# Reshaping a nanobody against Coccomyxa glutaredoxin-1

The starting design was a nanobody modelled with all three of its binding loops (CDRs) against glutaredoxin-1 from Coccomyxa.

Target sequence: MASSVKAIVDRIILEYPVAVWGKSYCPYTKLTKEALFAVLPRSKVHTEDIDLRPDGDAIQAYLTLLTGKPTVPYVFVDGEFIGGSEETIALLQTGTLPALLAARDTRMPTPGPGVTT

Starting nanobody: QVQLQESGGGLVQAGGSLRLSCAASERTSRRSLMGWFRQGPGKEREFAAAITRILGNTYYADSVKGRFTISRDNDKNTVYLQMNSLKPDDTAVYYCAASRLASPSPEDFLLGKVYWGQGTQVTVSS

Predicted complex (target, then binder):
């Protein structure tokens, strides 16, 4: 791996179904988190407030390089960058994002049939 | 066992068209980035096209932009590459690939586990 920041970001994006990179004082970050938690279990959504990290500026530089977006929040679903606040809320309002995540993991107790093997 | 299976390769005259298909297992089809690489005779494998799962964003190498169109049918777990206006330089083995990160960069294909297909031969005669 080329840098420790790249390794940290890539691990989190790969490990969690949803990863939100934000700042603790950012109202769009807060709105995005609230919208996600309204429809998804907390175990599916990982959040990082990069202003509270000593490597926060380096993380944002890498996220900007990776996504082309210079500002928080950055939302990743199954490793895919889907955008910031507006894009995430739009996908939630249409039901697109919850449906895609439900198809990913059928062990969720609701909605629909819980399929396990 | 088979995670990605390409089809649709063959022999075609210059100026012609082919459509490649890549069928993926349900688990592999949930990868955020799927796409195509190609390897021509005596050349290194190179990026051709990619598409993301959720947003459907597409990426193309300059050498194919405007002539190739990538598409994805998530219900069928299949990615397609429509190749038009084919040239002899397009002759290659075309490999389907899947990765967890949404970027057209080959380095980003390598960040997580990358699934590769077996490849399908495309030959464009002059």
């Amino acid at each position: 791996m080329a840098s420790s920041v790249k390794a940290i970001v890539d691990r989190i994006i790969l490990e969690y179904p949803v990863a939100v990179w934000g700042k603790s004082y950012c109202p769009y970050t807060k709105l995005t988190k609230e919208a996600l938690f309204a429809v998804l279990p907390r175990s599916k959504v990982h959040t990082e407030d990069i202003d509270l990290r000593p490597d926060g500026d380096a993380i944002q530089a890498y996220l900007t390089l990776l996504t082309g977006k210079p500002t928080v929040p950055y939302v990743f679903v199954d490793g895919e960058f889907i955008g910031g606040s507006e894009e995430t809320i739009a996908l939630l309002q249409t039901g697109t994002l919850p449906a895609l995540l439900a198809a990913r993991d059928t062990r969720m107790p609701t909605p629909g049939p819980g399929v396990t093997t | 066992q088979v995670q990605l299976q390409e089809s649709g390769g063959g022999l075609v005259q210059a100026g012609g068209s082919l459509r490649l298909s890549c069928a993926a297992s349900e688990r592999t089809s949930r990868r955020s980035l799927m796409g195509w690489f190609r390897q021509g005779p005596g050349k290194e494998r190179e990026f051709a096209a990619a598409i993301t799962r959720i947003l459907g964003n597409t990426y193309y190498a300059d050498s194919v932009k405007g002539r190739f169109t990538i598409s994805r049918d998530n219900d069928k777990n299949t990615v397609y590459l429509q190749m038009n206006s084919l040239k002899p330089d397009d002759t290659a083995v075309y490999y389907c690939a899947a990765s967890r990160l949404a970027s057209p960069s080959p380095e980003d294909f390598l960040l997580g586990k990358v699934y590769w297909g077996q490849g399908t031969q495309v030959t464009v005669s002059s």

Residues are numbered sequentially along each chain, not by an antibody scheme. CDR2 lay along a target strand, where Thr52, Arg53, Ile54 and Leu55 hydrogen-bonded to the target's Glu80. Arg53 also formed a salt bridge with target Asp78, and Ile54 nestled among target Val77, Ile82 and Leu100. From CDR3, Leu101 rested on the target helix bearing Asp10, Ile13 and Leu14, while Arg30 in CDR1 reached target Ala103 and Arg104.

Every structure and every change in binding described here was computed, not measured. Each mutant was built from, and compared with, the best nanobody so far, called the incumbent.

## 1. Positions 28, 111 and 113

Thr28→Ile, Leu111→Glu and Lys113→Tyr were together predicted to be beneficial. Thr28 had made no lasting contact, whereas isoleucine lay against target Pro109, a suitable nonpolar partner. Glu111 gave up leucine's faint contact with target Lys6, and position 113 stayed unengaged. The pose shifted, adding hydrogen bonds from Gln3 to the backbone of target Thr110 and Gly112, and a salt bridge from Arg27 to target Asp105. A better hold on this C-terminal tail may explain the gain. The mutant became the incumbent.

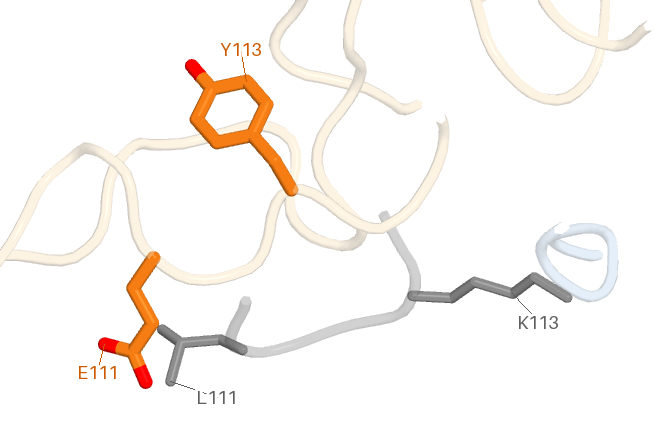
Leu111→Glu and Lys113→Tyr on superposed binders, with old side chains gray and new ones orange; target residues, blue in close-ups, are too distant to appear here. Here and below, any dashes link polar atoms that lie close in one sampled model; the text counts only contacts that most of the models share.

## 2. Positions 53 and 99

With Arg53→Ser and Ser99→Ala, computed binding went down. Serine kept arginine's backbone hydrogen bond to target Glu80, while alanine lost a marginal contact with target Met108. These local changes explained little, but the pose moved and Gln3 and Arg27 lost their bonds to the tail.

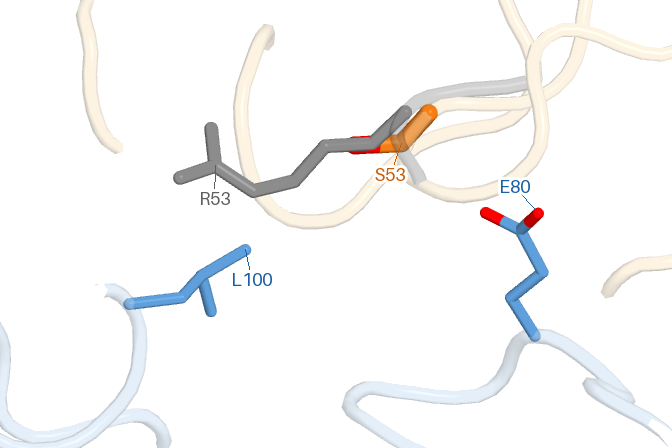
Arg53→Ser beside target Glu80 and Leu100.

## 3. Positions 31, 100 and 101

The modelled interface deteriorated with Arg31→Pro, Arg100→Asp and Leu101→Asn. In the incumbent, Arg31 paired with target Asp78 and hydrogen-bonded to the backbone of target Leu14 and Thr106. Proline, with neither charge nor donor, did none of this. Asp100 still met target Leu14, but polar Asn101 only grazed the helix that leucine had covered. The pose shifted, and the Gln3 and Arg27 bonds broke.

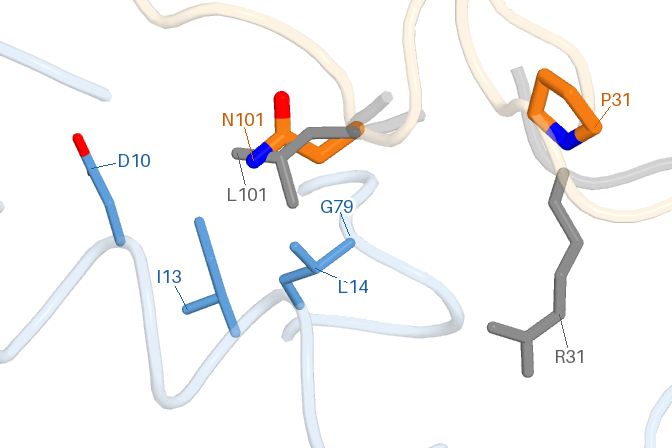
Arg31→Pro and Leu101→Asn on superposed binders, with target Asp10, Ile13, Leu14 and Gly79.

## 4. Positions 26, 54 and 56

Glu26→Pro, Ile54→Asn and Gly56→Phe brought a large predicted loss. The mutant could not be placed reliably, so only the old contacts offered clues. Glu26 had no stable partner and Gly56 only brushed target Glu80, but Ile54 filled the hydrophobic patch of target Val77, Ile82 and Leu100. A polar amide would plausibly suit that patch poorly.

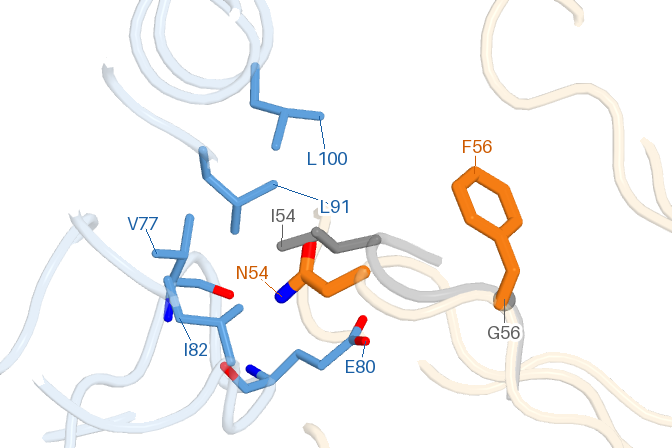
Ile54→Asn and Gly56→Phe on superposed binders, near target Val77, Glu80, Ile82 and Leu100.

## 5. Positions 53, 101 and 102

Predicted binding was weaker with Arg53→Ser, Leu101→Gly and Ala102→Phe. Ser53 retained its backbone bond, and Phe102 touched the same target residues as alanine, Gly79 and Glu80. Glycine, lacking a side chain, gave up nearly all of leucine's contact with the target helix, a likely cost. Arg31 also lost contacts with target Leu14 and Asp78.

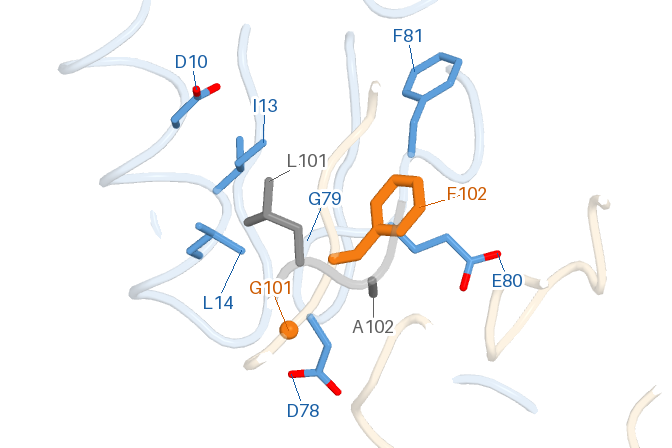
Leu101→Gly and Ala102→Phe near target Ile13, Leu14, Gly79 and Glu80.

## 6. Positions 30, 53 and 103

Arg30→Lys, Arg53→Gly and Ser103→Ala were predicted to be strongly deleterious, leaving no dependable pose. All three original residues had hydrogen-bonded to the target: Arg30 to the backbone of Leu100, Arg53 to Glu80, and Ser103 to the backbone of Gly79 and Phe81. Losing serine's hydroxyl or loosening CDR2 with glycine could each have contributed.

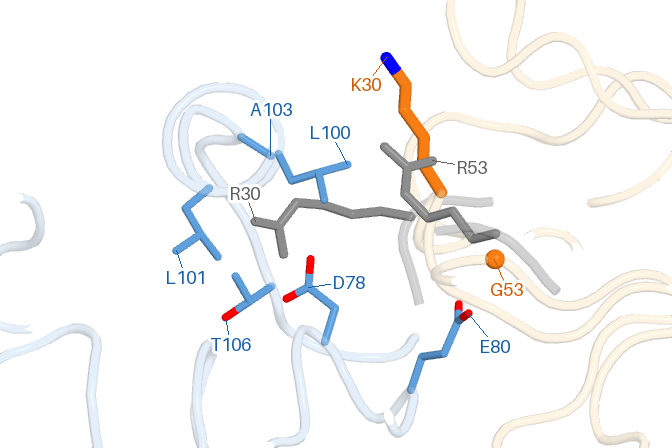
Arg30→Lys and Arg53→Gly on superposed binders, near target Asp78, Glu80 and Leu100.

## 7. Positions 99 and 115

Computed binding fell sharply with Ser99→Leu and Tyr115→Ser, and the mutant's placement was uncertain. Ser99 had only skimmed target Met108. Tyr115 had lain against target Met108, Pro109 and Pro111 while hydrogen-bonding to the Pro109 backbone. Aromatic rings stack well on proline, and serine was probably too small to substitute.

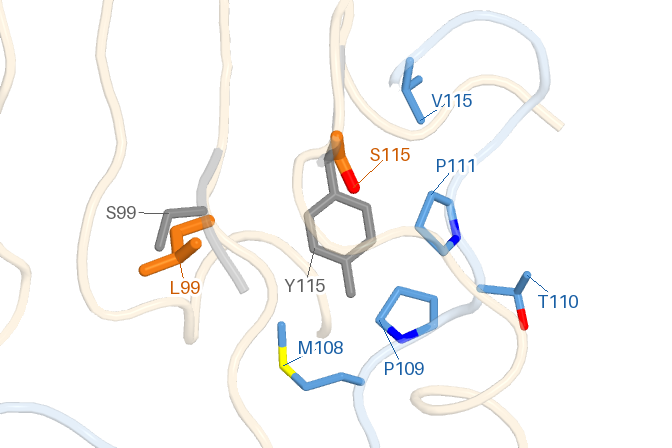
Ser99→Leu and Tyr115→Ser on superposed binders, near target Met108, Pro109 and Pro111.

## 8. Positions 54 and 55

Ile54→Lys and Leu55→Arg made predicted binding much weaker, and no trustworthy complex emerged. Both original side chains had leaned on target Ile82. Although acidic target Glu80 lay nearby, these residues had hydrogen-bonded to it through their backbones. The new charges were therefore probably directed into nonpolar surroundings, where shedding water is costly.

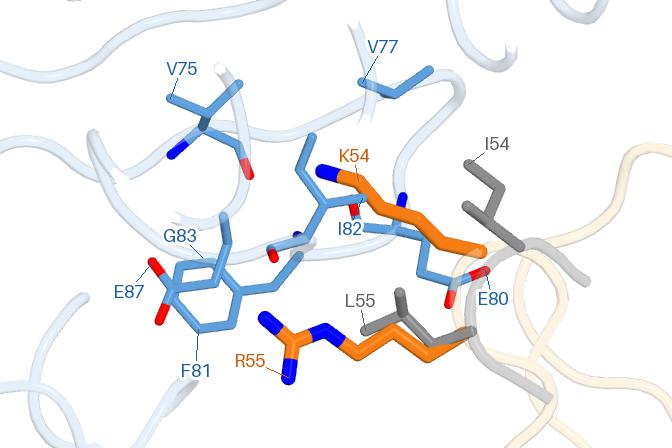
Ile54→Lys and Leu55→Arg on superposed binders, near target Val77, Glu80 and Ile82.

## 9. Positions 28 and 53

Ile28→Val and Arg53→Lys produced a predicted loss. Valine, one carbon shorter, no longer held target Pro109, while lysine preserved the backbone bond to target Glu80. In the shifted pose, Ser32 met target Glu80 and Pro104 met target Leu66, but Gln3 and Arg27 released the tail. Even conservative mutations could apparently disturb that arrangement.

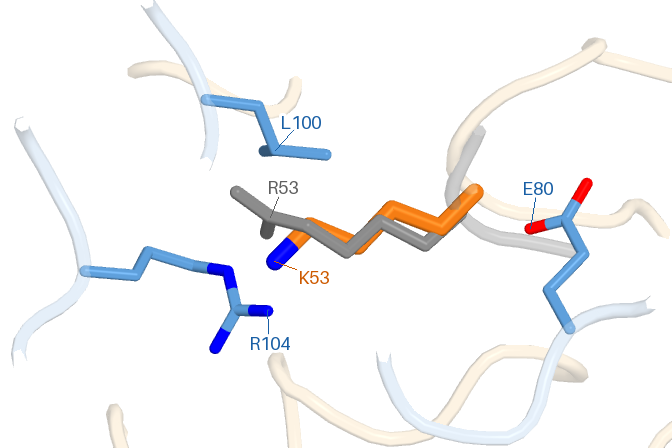
Arg53→Lys with target Glu80, Leu100 and Arg104.

## 10. Positions 32, 100 and 115

With Ser32→Glu, Arg100→Tyr and Tyr115→Pro, the modelled interface deteriorated severely and no pose was convincing. Ser32 had lightly touched target Met108, and Arg100 had rested on target Leu14. Proline removed the aromatic ring and hydroxyl that Tyr115 offered the tail, a plausible cause, though the other mutations could not be excluded.

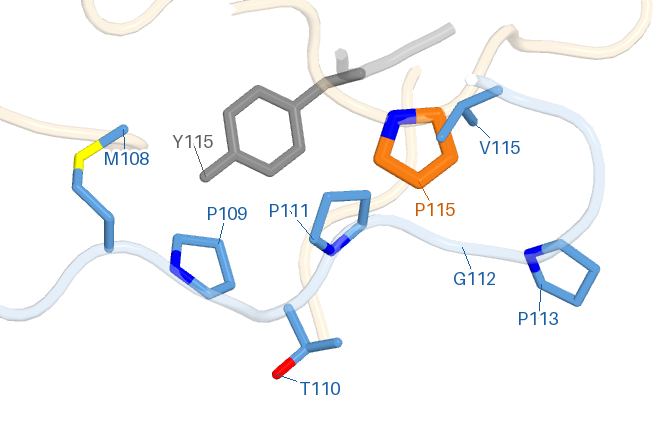
Tyr115→Pro on superposed binders, beside target Met108, Pro109 and Pro111.

## 11. Positions 28, 54 and 115

Ile28→Ala, Ile54→Val and Tyr115→Phe were predicted to be deleterious. The nanobody adopted a different pose, yet Val54 kept all of isoleucine's partners, consistent with a patch that accepts branched nonpolar residues. Ala28 lost target Pro109, and Phe115 made no lasting contact. Tyrosine's hydroxyl may thus have mattered alongside its ring, though this mutant did not isolate it.

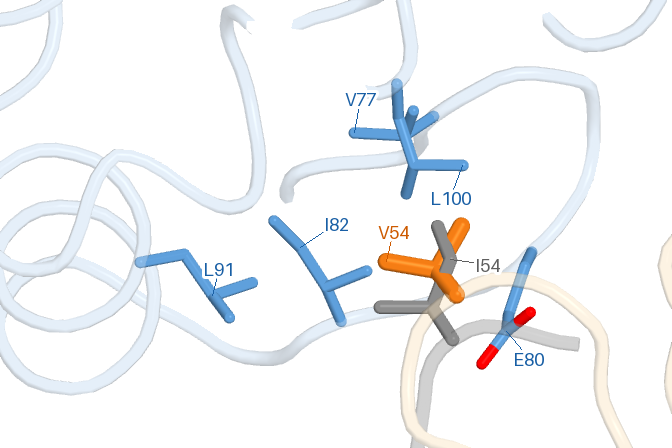
Ile54→Val among target Val77, Glu80, Ile82 and Leu100.

## 12. Positions 105, 108 and 110

Computed binding went up with Ser105→Asn, Asp108→Leu and Leu110→Pro. None of these CDR3 positions had a stable contact before, and afterwards only Leu108 even brushed the target, at Leu65. However, neighbouring Phe109 now settled against target Tyr62 and Leu65, and Ala102 exchanged contact with target Gly79 for Phe76. The mutations may have reshaped the loop to present an existing aromatic residue to a hydrophobic surface. All three were carried forward.

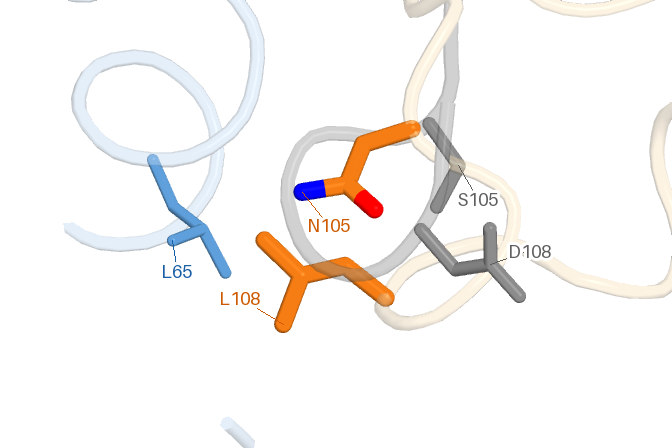
Ser105→Asn and Asp108→Leu, with target Leu65.

## 13. Positions 29, 53 and 114

Ser29→Phe, Arg53→Ser and Val114→Pro weakened predicted binding. Position 29 stayed unengaged. In the new incumbent, Arg53 formed a salt bridge with target Asp78, which serine could not, and Pro114 kept only a trace of valine's contact with target Pro111. Arg100 picked up a bridge to target Asp78, but Arg30 and Arg31 each lost a hydrogen bond to the target backbone.

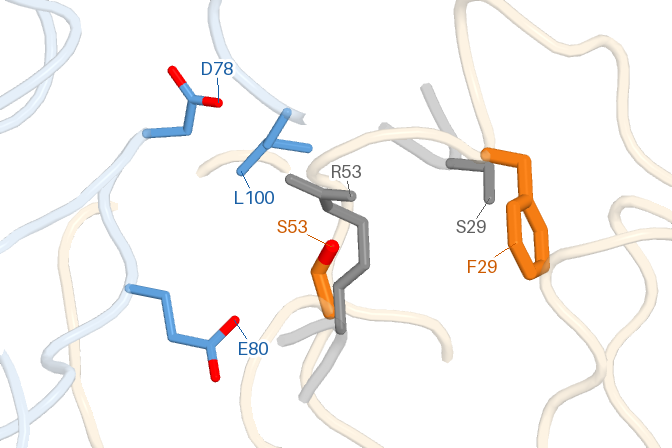
Ser29→Phe and Arg53→Ser, with target Asp78, Glu80 and Leu100.

## 14. Positions 53, 54 and 111

A large predicted loss followed Arg53→Lys, Ile54→Arg and Glu111→Trp, with no reliable placement. Glu111 had by now formed a salt bridge with target Lys6, despite the like charge of nearby target Asp10, and tryptophan could not replace it. Lys53 kept a positive charge, but Arg54 again put a charge where the hydrophobic patch had held isoleucine, a likely contributor.

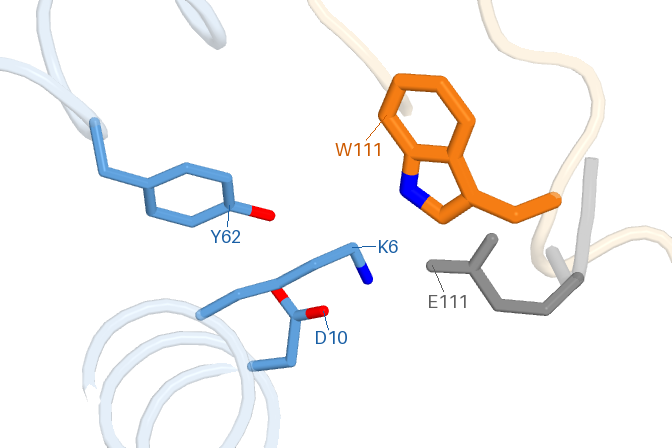
Glu111→Trp on superposed binders, near target Lys6, Asp10 and Tyr62.

## 15. Positions 33 and 104

With Leu33→Glu and Pro104→Gly, the modelled interface improved. Position 33 had no steady partner either way. Gly104, unlike the proline, formed a backbone-to-backbone hydrogen bond with target Leu66. Glycine has the amide hydrogen and flexibility that proline lacks, which may have allowed this fit. Ala102 also gained a backbone bond to target Gly79, and Leu101 met target Ile13. Arg30 and Arg31 each lost a hydrogen bond, but Arg30 escaped the like charge of target Arg104. This mutant became the incumbent.

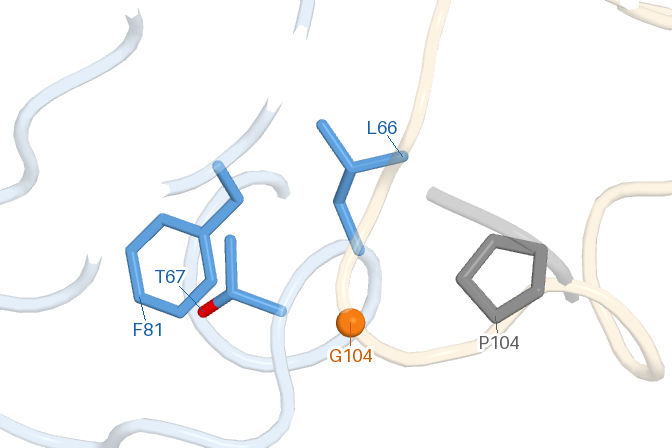
Pro104→Gly on superposed binders, beside target Leu66, Thr67 and Phe81.

## 16. Positions 27 and 102

Predicted binding was weaker with Arg27→Thr and Ala102→Trp. Position 27 traded target Pro109 for Thr106 and Met108. Tryptophan touched more of the target than alanine, including Leu66 and Thr67, but lost the backbone bond to target Phe81. Ser103 also lost its hold on target Leu66, suggesting that the bulky ring displaced the loop.

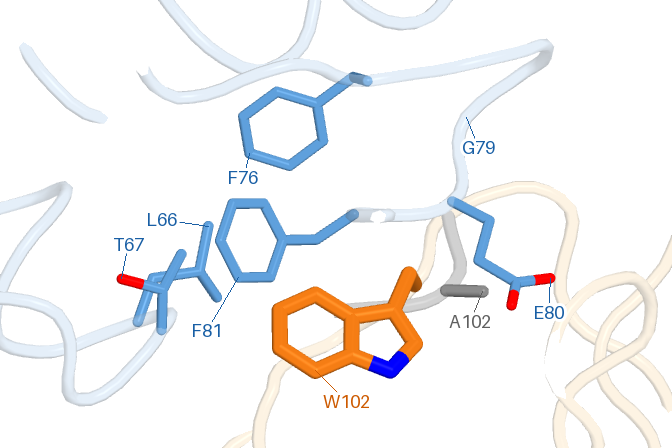
Ala102→Trp among target Leu66, Thr67, Gly79, Glu80 and Phe81.

## The resulting design

Mutant 15 was the best overall, with much stronger predicted binding than the start and a confidently modelled interface. It carried Thr28→Ile, Leu33→Glu, Pro104→Gly, Ser105→Asn, Asp108→Leu, Leu110→Pro, Leu111→Glu and Lys113→Tyr.

Final nanobody: QVQLQESGGGLVQAGGSLRLSCAASERISRRSEMGWFRQGPGKEREFAAAITRILGNTYYADSVKGRFTISRDNDKNTVYLQMNSLKPDDTAVYYCAASRLASGNPELFPEGYVYWGQGTQVTVSS

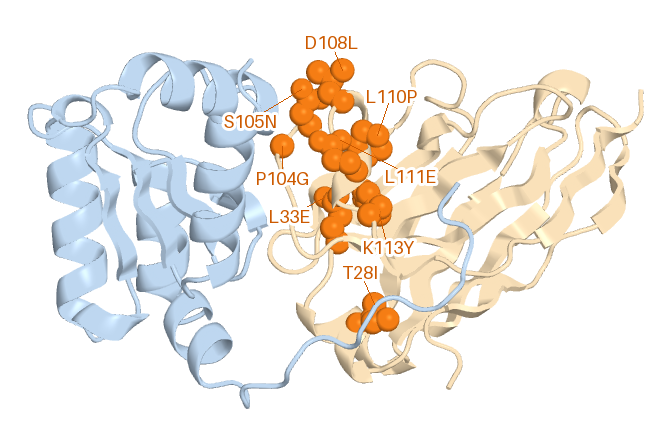
The final complex, with the target pale blue, the nanobody pale orange and side chains differing from the start as orange spheres.

## What this target wants

Because the mutations came in groups, preferences at single positions remain inferences. Along the target's Glu80 strand, the predictions favored backbone hydrogen bonds from CDR2, with nonpolar Ile54 and Leu55 over target Ile82 and its neighbours. They favored arginines at 31 and 53 facing target Asp78, and Glu111 opposite target Lys6.

In CDR3, they favored leucine at 101 against target Ile13, and small residues at 102 to 104 that let the loop hydrogen-bond to the backbone of target Gly79, Phe81 and Leu66. Phe109 supplied an aromatic surface for target Tyr62, Leu65 and Leu66. The proline-rich tail was best met by Ile28, Val114 and Tyr115, with Gln3 bonding to its backbone.

The predictions argued against polar or charged residues at 54, bulky rings at 102, shorter side chains at 28 and 101, and replacing Arg53 or Tyr115. Every predicted gain came from mutating positions that had little or no target contact, while leaving these anchors in place.